# Tuning a helical minibinder against a DUF7684 protein

The target is a DUF7684 domain-containing protein from Pseudomonadota, and the sequence used here may be a single domain of it. The binding site spans an acidic helix, neighbouring strands and several loops.

Target sequence: MRYAHICLLNVFMKIEYLNIKPNAENLSVLSSEPFRAIVVVEEPVSPEWRHNLSRSLVKAGCLYMMAWGIEASSWDDSVDHANLEAFSYGDIPKEKCVMTTWHDNEPLEAVFTYSKRLAHHPVLDLEKTVIVHIASTSKESDYLSMYIDI

The binder is a 73-residue miniprotein that meets this site with two helices.

Starting binder: QNEKEKELKKKIIRLEQELKSLLQKLLQMAQRKKKSKGGRKESRKRMNIIKQKVRYVLKALLKAFEELEEAEQ

The two are predicted to dock like this:
């Protein structure tokens, strides 16, 4: 019977989860395609480490970054700076321009909703989303379930 | 058809909200006048990237409006 095939073909959502320990050494973010990043910051980090991760996100192909948690507006600024730096502080090509937001005084669920419904890149359709969780402990199952259920 | 018009209207709404967010960032930066000389240089650099983003969002909005007009014919 082909009924189940038709239902399954309608829904694929690329959502991934990456836990990074605060101030961890040797940051390397890799992606085979452009992506959205939801940067969930549960613990403080040094400004230098924040800048290094921001550079790694831009280099890996992040084109939309949504920051939530501790110093969220500083993460927005750091990713913008990393994007500008990658192009020698000149004009950034439209297909390499990283859109950034920060989300204060909102629950994380609102940021996940924003990612699914509003985080649109003006030039490219982004099909992959990565939850970049900066914390000493993983919440992979909880966060993936929350994102999928919204 | 009707489905294409619906998709374009959703895209326009998303782009309009993106533009609003970018303009709010520019307004916040223009209202901060107590920065040191070094901080003012960094603020100008960030303002330039936000202005680049505004240009790209406006171009995408204009394209989406043109496509909507064509789909309504």
């Amino acid at each position: 019977m082909r009924y189940a095939h038709i239902c399954l073909l309608n829904v694929f959502m690329k959502i991934e989860y990456l836990n990074i320990k605060p101030n961890a050494e040797n940051l390397s973010v890799l992606s085979s395609e452009p992506f959205r990043a939801i940067v969930v910051v549960e613990e403080p980090v040094s400004p230098e480490w924040r800048h290094n991760l921001s550079r790694s996100l831009v280099k890996a192909g992040c084109l939309y970054m949504m920051a939530w948690g501790i110093e969220a507006s500083s993460w927005d600024d750091s990713v913008d700076h990393a994007n500008l730096e990658a192009f020698s502080y000149g004009d950034i090509p439209k297909e390499k321009c990283v859109m950034t937001t920060w989300h204060d005084n909102e629950p994380l669920e609102a940021v996940f909703t924003y990612s699914k419904r509003l985080a649109h890149h003006p030039v490219l359709d982004l099909e992959k989303t990565v939850i970049v969780h900066i914390a000493s402990t993983s919440k992979e199952s909880d966060y993936l379930s929350m994102y999928i259920d919204i | 058809q009707n489905e294409k018009e619906k998709e374009l209207k959703k895209k326009i709404i998303r782009l309009e909200q993106e533009l609003k967010s970018l303009l709010q960032k520019l307004l916040q930066m223009a209202q901060r006048k107590k920065k040191s000389k070094g901080g003012r240089k960094e603020s100008r650099k960030r303002m330039n990237i936000i202005k680049q983003k505004v240009r790209y969002v406006l171009k995408a909005l204009l394209k989406a409006f043109e496509e909507l007009e064509e789909a309504e014919q």

All structures and binding effects described here come from computation, not from experiment. Each mutant is built on and compared with the template, the best design so far. Substitutions are always in the binder.

## 1. K11→R

K11, in helix 1, rests against target H120. Replacing it with arginine is predicted to leave binding about the same. R11 keeps the positive charge but finds no steady partner, which suggests that the original contact contributes little. The starting design remains the template.

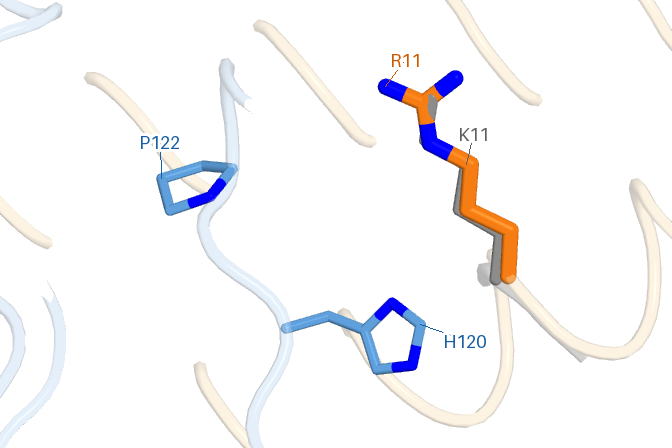
K11→R near target H120 and P122, with the old side chain gray, the new one orange and target residues blue. Here and below, any dashes link polar atoms that lie close in one sampled model; some don't hold up in repeat predictions, and the text doesn't count them.

## 2. R46→P and I50→P

In helix 2, R46 forms salt bridges with target D76, D77 and D80, while I50 only grazes D80. The two prolines are predicted to diminish binding, and the mutant cannot be placed reliably on the target. Proline lacks the backbone NH needed for helical hydrogen bonding, so a distorted helix is a plausible cause, as is the lost charge. Neither substitution is kept.

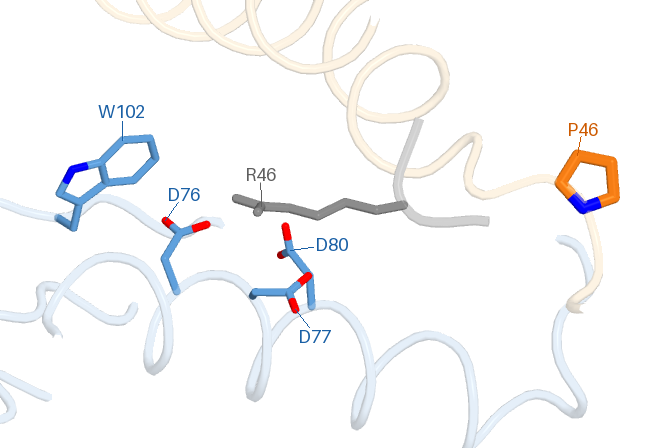
R46→P, overlaid on the template's pose, with target D76, D77, D80 and W102.

## 3. Q17→A and V57→A

Q17 in helix 1 brushes target L118, and V57 in helix 2 sits against target P122. With both cut back to alanine, the predicted effect is strongly negative. No dependable binding arrangement emerges. Losing the nonpolar contact with P122 may matter, but its cost cannot be separated from that of Q17→A. The template stands.

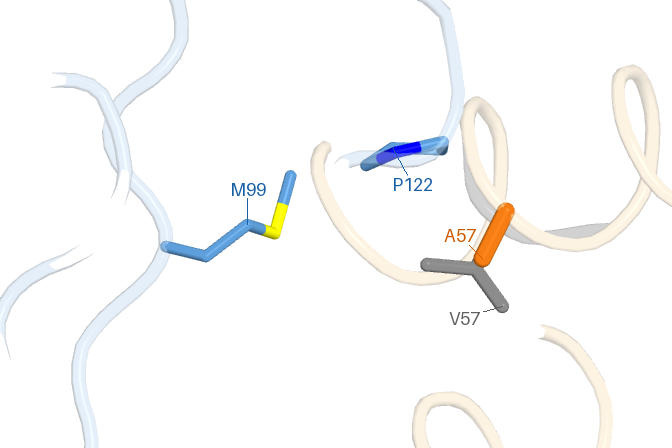
V57→A beside target M99 and P122.

## 4. I49→L

I49, in helix 2, lies against target D80, N83 and I92. Leucine here is predicted to boost binding greatly.

L49 retains target D80 and I92 and exchanges N83 for L84. In helix 1, R14 and E18 gain hydrogen bonds to the target backbone at R117 and H120, respectively, although R14 leaves target L118. Leucine is the same size as isoleucine but branches farther from the backbone, and this shape may let the whole binder seat better. The mutant becomes the template.

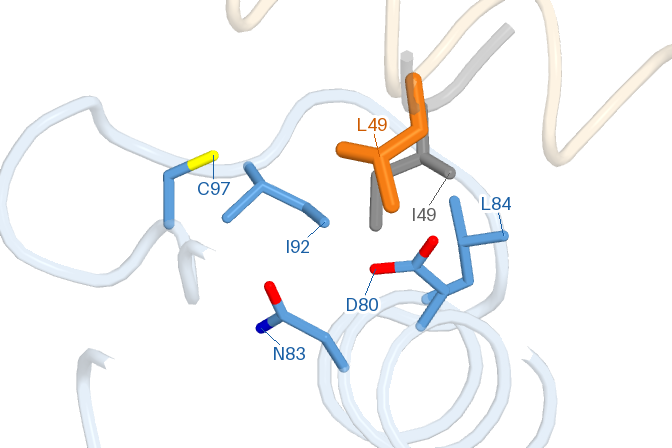
I49→L among target D80, N83, L84, I92 and C97.

## 5. E18→M and K45→Q

E18 in helix 1 touches target Y64 and H120, hydrogen-bonding to the tyrosine and to the histidine's backbone. K45 in helix 2 leans on target Y89. The predicted effect of the pair is positive.

M18 nestles against target Y64 and M99, while Q45 stays on Y89. Binder R14 trades its bond to target R117 for one to H120 and regains L118, while binder K11 and L15 lose touch with H120. Methionine may suit this largely nonpolar patch better than a carboxylate, which is costly to strip of water, though Q45 could also contribute. Both substitutions are carried forward.

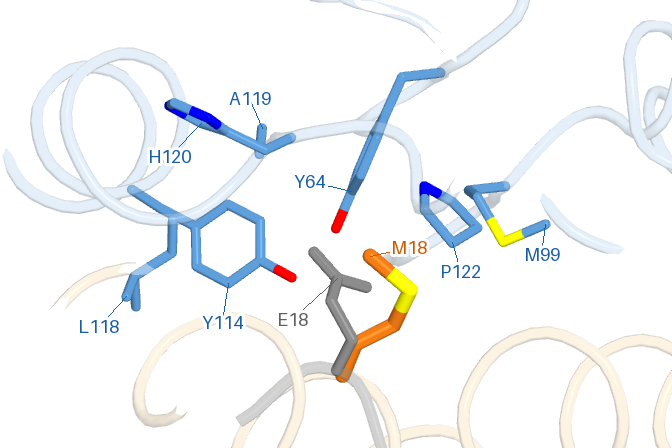
E18→M with nearby target residues, including Y64, M99, H120 and P122.

## 6. I50→D

I50, in helix 2, makes only glancing contact with target D80. Aspartate is predicted to diminish binding sharply. D50 puts a negative charge beside target D80, and binder R46 loses a contact with target H81. Repulsion probably outweighs a new salt bridge between binder R32 and target D77. Even a marginal position can therefore be sensitive to charge, and the template keeps I50.

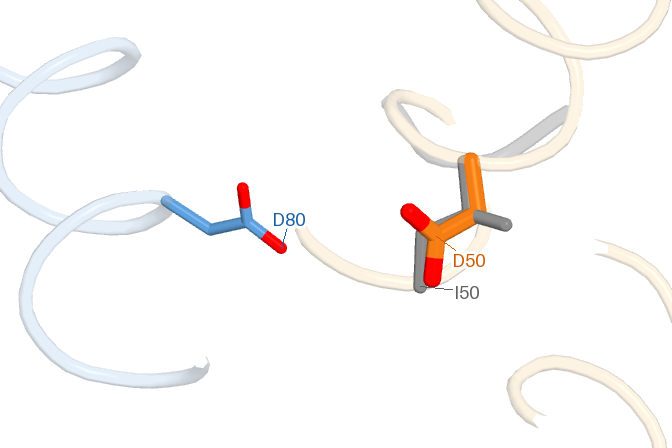
I50→D next to target D80.

## 7. L49→A and Y56→L

Both positions are in helix 2. L49 contacts target D80, L84 and I92, while Y56 lies on target K94 and C97 and hydrogen-bonds to the I92 backbone. Together the substitutions have a large negative predicted effect.

A49 reaches only target L84. L56 loses the hydrogen bond but keeps target K94 and C97 and adds P122. The space left by alanine is a plausible cause, although neither change is tested alone. Both are discarded.

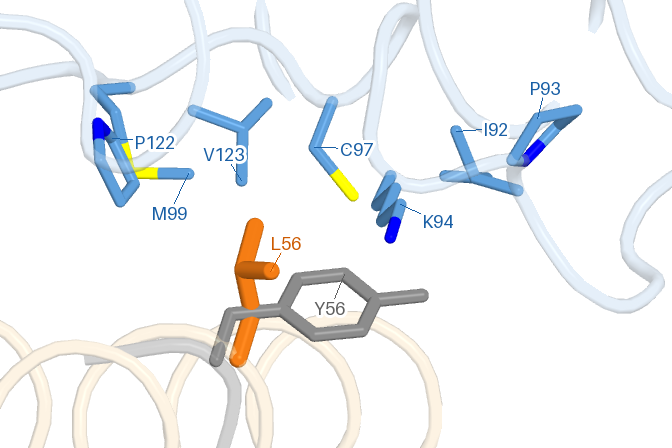
Y56→L with nearby target residues, including I92, K94, C97 and P122.

## 8. R46→N

In the template, R46 bridges target D76, D77 and D80 and also touches H81. Asparagine is predicted to diminish binding substantially. Short and neutral, N46 merely skims the acidic helix and forms none of the salt bridges. This single substitution suggests that the position needs arginine's reach, its charge or both. R46 stays.

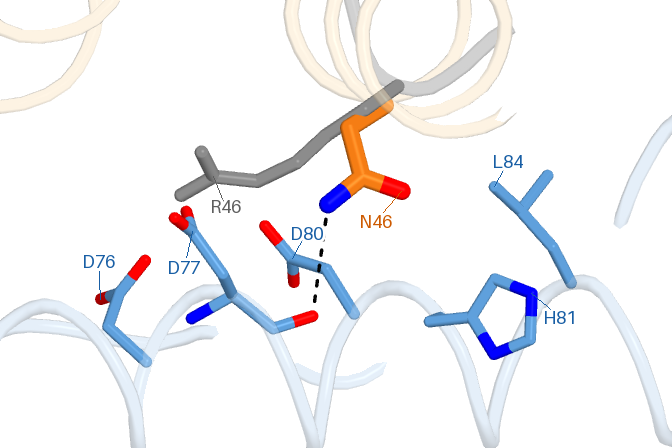
R46→N facing target D76, D77, D80, H81 and L84.

## 9. K11→R and Y56→I

K11 now has no steady target contact. Y56 still meets target K94, C97 and the backbone of I92. This combination is predicted to boost binding.

R11 hydrogen-bonds to the backbone of target P122, and I56 fits against K94, C97 and P122. Binder Q52 takes over bonding to the target I92 backbone, while binder L49 loses contact with I92. Since K11→R alone was neutral in mutant 1, a compact nonpolar residue at 56 is the likelier contributor, but R11 makes a bond here that it lacked there. Both enter the template.

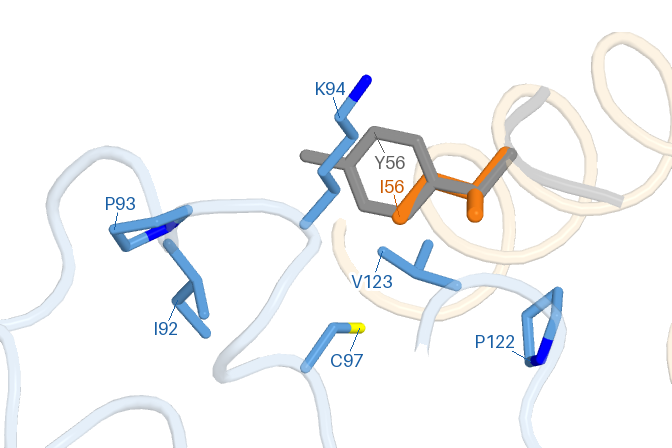
Y56→I among target I92, P93, K94, C97, P122 and V123.

## 10. K25→E and Q45→R

K25, in helix 1, forms a salt bridge with target D76, hydrogen-bonds to the side chain and backbone of T100, and lies against W102. Binder Q45 touches target Y89. For this mutant the predicted effect is negative.

R45 preserves the Y89 contact, whereas E25 loses lysine's interactions and brings a like charge close to target D76 and D80. The charge reversal is the more likely explanation, though it is not isolated. The template is unchanged.

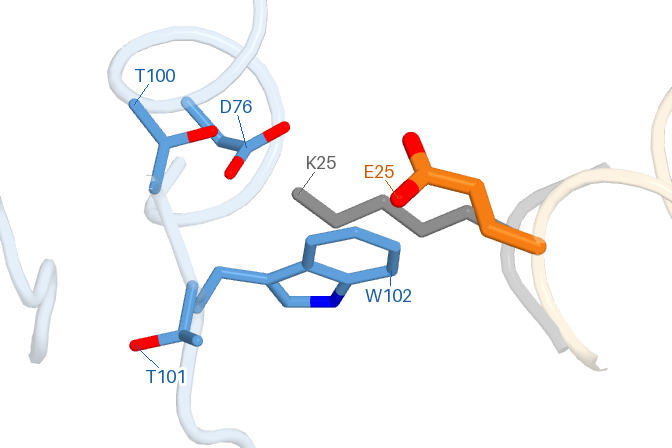
K25→E near target D76, T100, T101 and W102.

## 11. K53→R and I56→Y

K53, in helix 2, pairs with target D80, hydrogen-bonds to T100 and the V98 backbone, and rests on C97 and M99. Binder I56 contacts target K94, C97 and P122. The predicted effect is strongly negative.

R53 keeps all of lysine's partners. Y56 regains the target I92 backbone but leaves P122, and binder R11 also loses its bond to P122. Undoing Y56→I may account for part of the decline. Arginine's bulkier tip might also fit poorly, but the contacts do not show this. Neither substitution is retained.

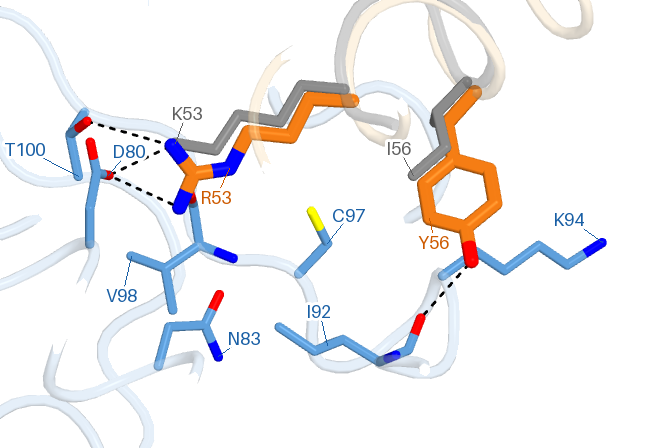
K53→R and I56→Y with target D80, N83, I92, K94, C97, V98 and T100.

## 12. K25→R and L49→F

K25 engages target D76, T100 and W102, and L49 sits on target D80 and L84. Enlarging both residues is predicted to diminish binding.

R25 adds a salt bridge to target D80 but leaves W102. F49 extends to target N83, I92 and C97, while binder E42 loses target H81. The contacts do not readily explain the result, though the larger side chains may strain the fit. The template keeps K25 and L49.

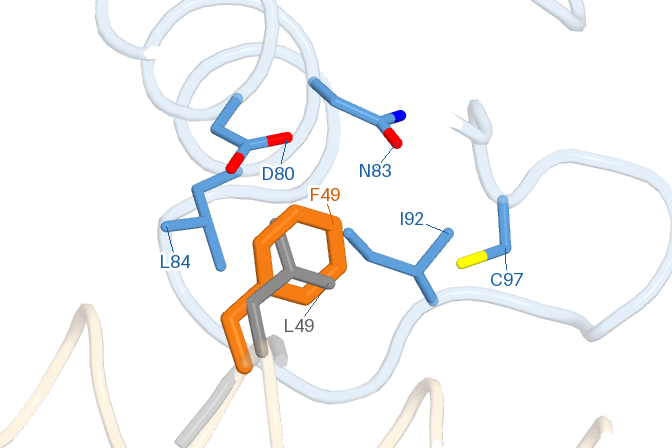
L49→F among target D80, N83, L84, I92 and C97.

## 13. K25→G

K25 links target D76 to the strand bearing T100 and W102. Glycine in its place has a negative predicted effect. With no side chain, G25 makes no lasting contact with the target, and its flexibility may also loosen helix 1. Lysine is retained.

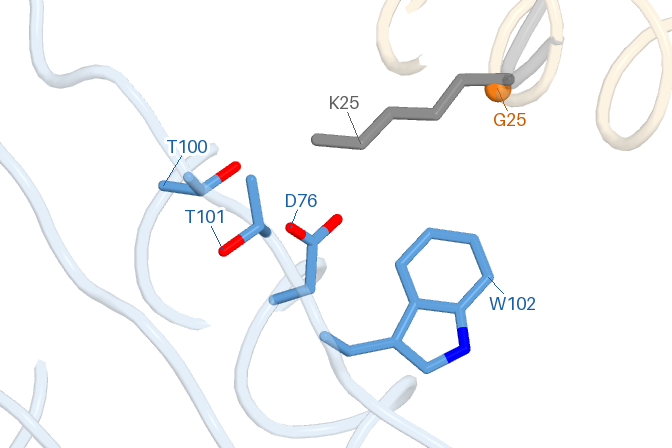
K25→G near target D76, T100, T101 and W102.

## 14. R11→K and E42→A

R11 bonds to the backbone of target P122, and E42, in helix 2, rests on target H81. Predicted binding is essentially unchanged. K11 has no steady partner and A42 scarcely reaches H81, so both original contacts appear dispensable. This agrees with mutant 1, and the template stays as it is.

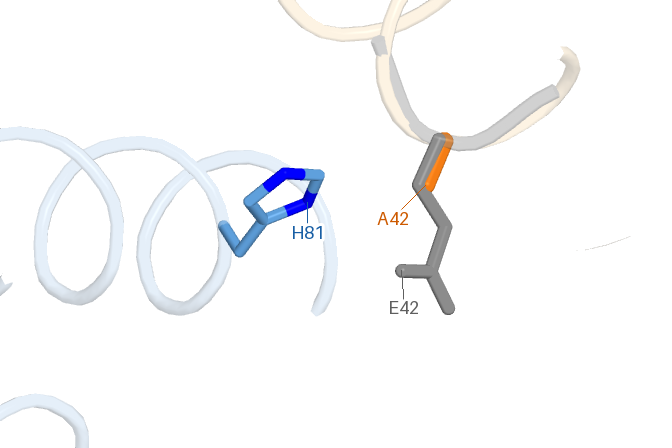
E42→A beside target H81.

## 15. L15→M and E42→N

L15, in helix 1, touches target P122, while E42 touches target H81. The predicted effect is neutral. N42 maintains its contact, but M15 has no stable one, and binder R11 loses its bond to target P122. These losses seem to cost little, perhaps because other binder residues still cover the proline. The mutant is not adopted.

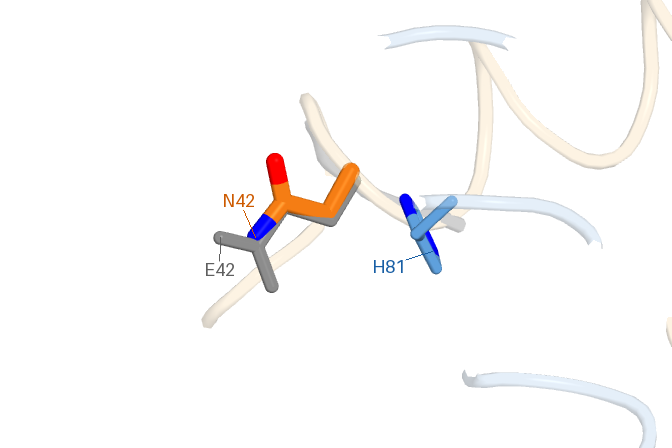
E42→N beside target H81.

## 16. Q45→L and Q52→F

In helix 2, Q45 lies against target Y89 and Q52 hydrogen-bonds to the backbone of target I92. Making both nonpolar is predicted to have little effect on binding. L45 stays on Y89, and F52 gives up the hydrogen bond to lie against target K94 and C97. The new packing may roughly offset the lost bond. The template keeps both glutamines.

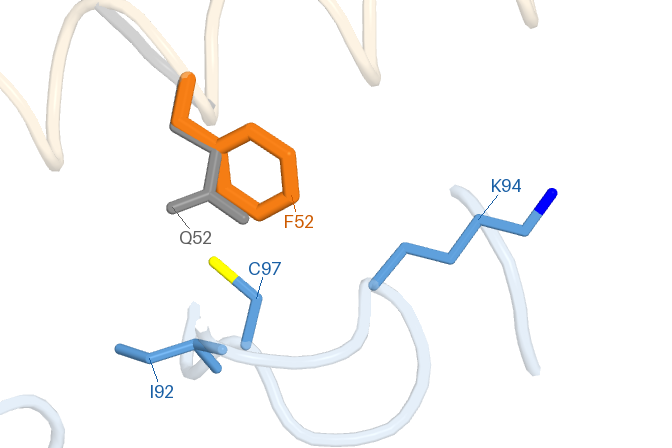
Q52→F near target I92, K94 and C97.

## The resulting design

The best design overall is mutant 9, which carries K11→R, E18→M, K45→Q, I49→L and Y56→I. Together these substitutions are predicted to boost binding greatly over the start, and the interface is modelled with confidence.

Final binder: QNEKEKELKKRIIRLEQMLKSLLQKLLQMAQRKKKSKGGRKESRQRMNLIKQKVRIVLKALLKAFEELEEAEQ

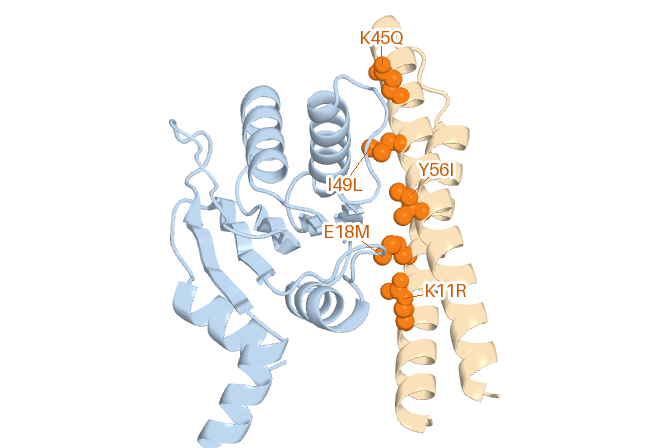
The final complex, with the target pale blue, the binder pale orange and side chains that differ from the start as orange spheres.

## What this target wants from a binder

The predictions favor long, positively charged side chains facing target D76, D77 and D80. Single substitutions support R46 and K25 directly. Binder K53 joins the same network, and lysine is the safer choice there, although arginine is tried only alongside another change.

Around this charged centre, the predictions favor medium-sized nonpolar residues. Leucine at 49, against target D80 and L84, has the clearest support. Paired substitutions point less firmly to methionine at 18 for target Y64 and M99, isoleucine at 56 for target K94, C97 and P122, and valine at 57 for P122. Binder positions 11, 15, 42, 45 and 52 appear more tolerant.

The predictions argue against acidic residues at binder positions 25 and 50, prolines within helix 2, and shortened side chains at 25, 46 or 49. They also caution against adding bulk just to gain contacts, since the mutant with R25 and F49 reaches more target residues from those positions yet is predicted to bind less well.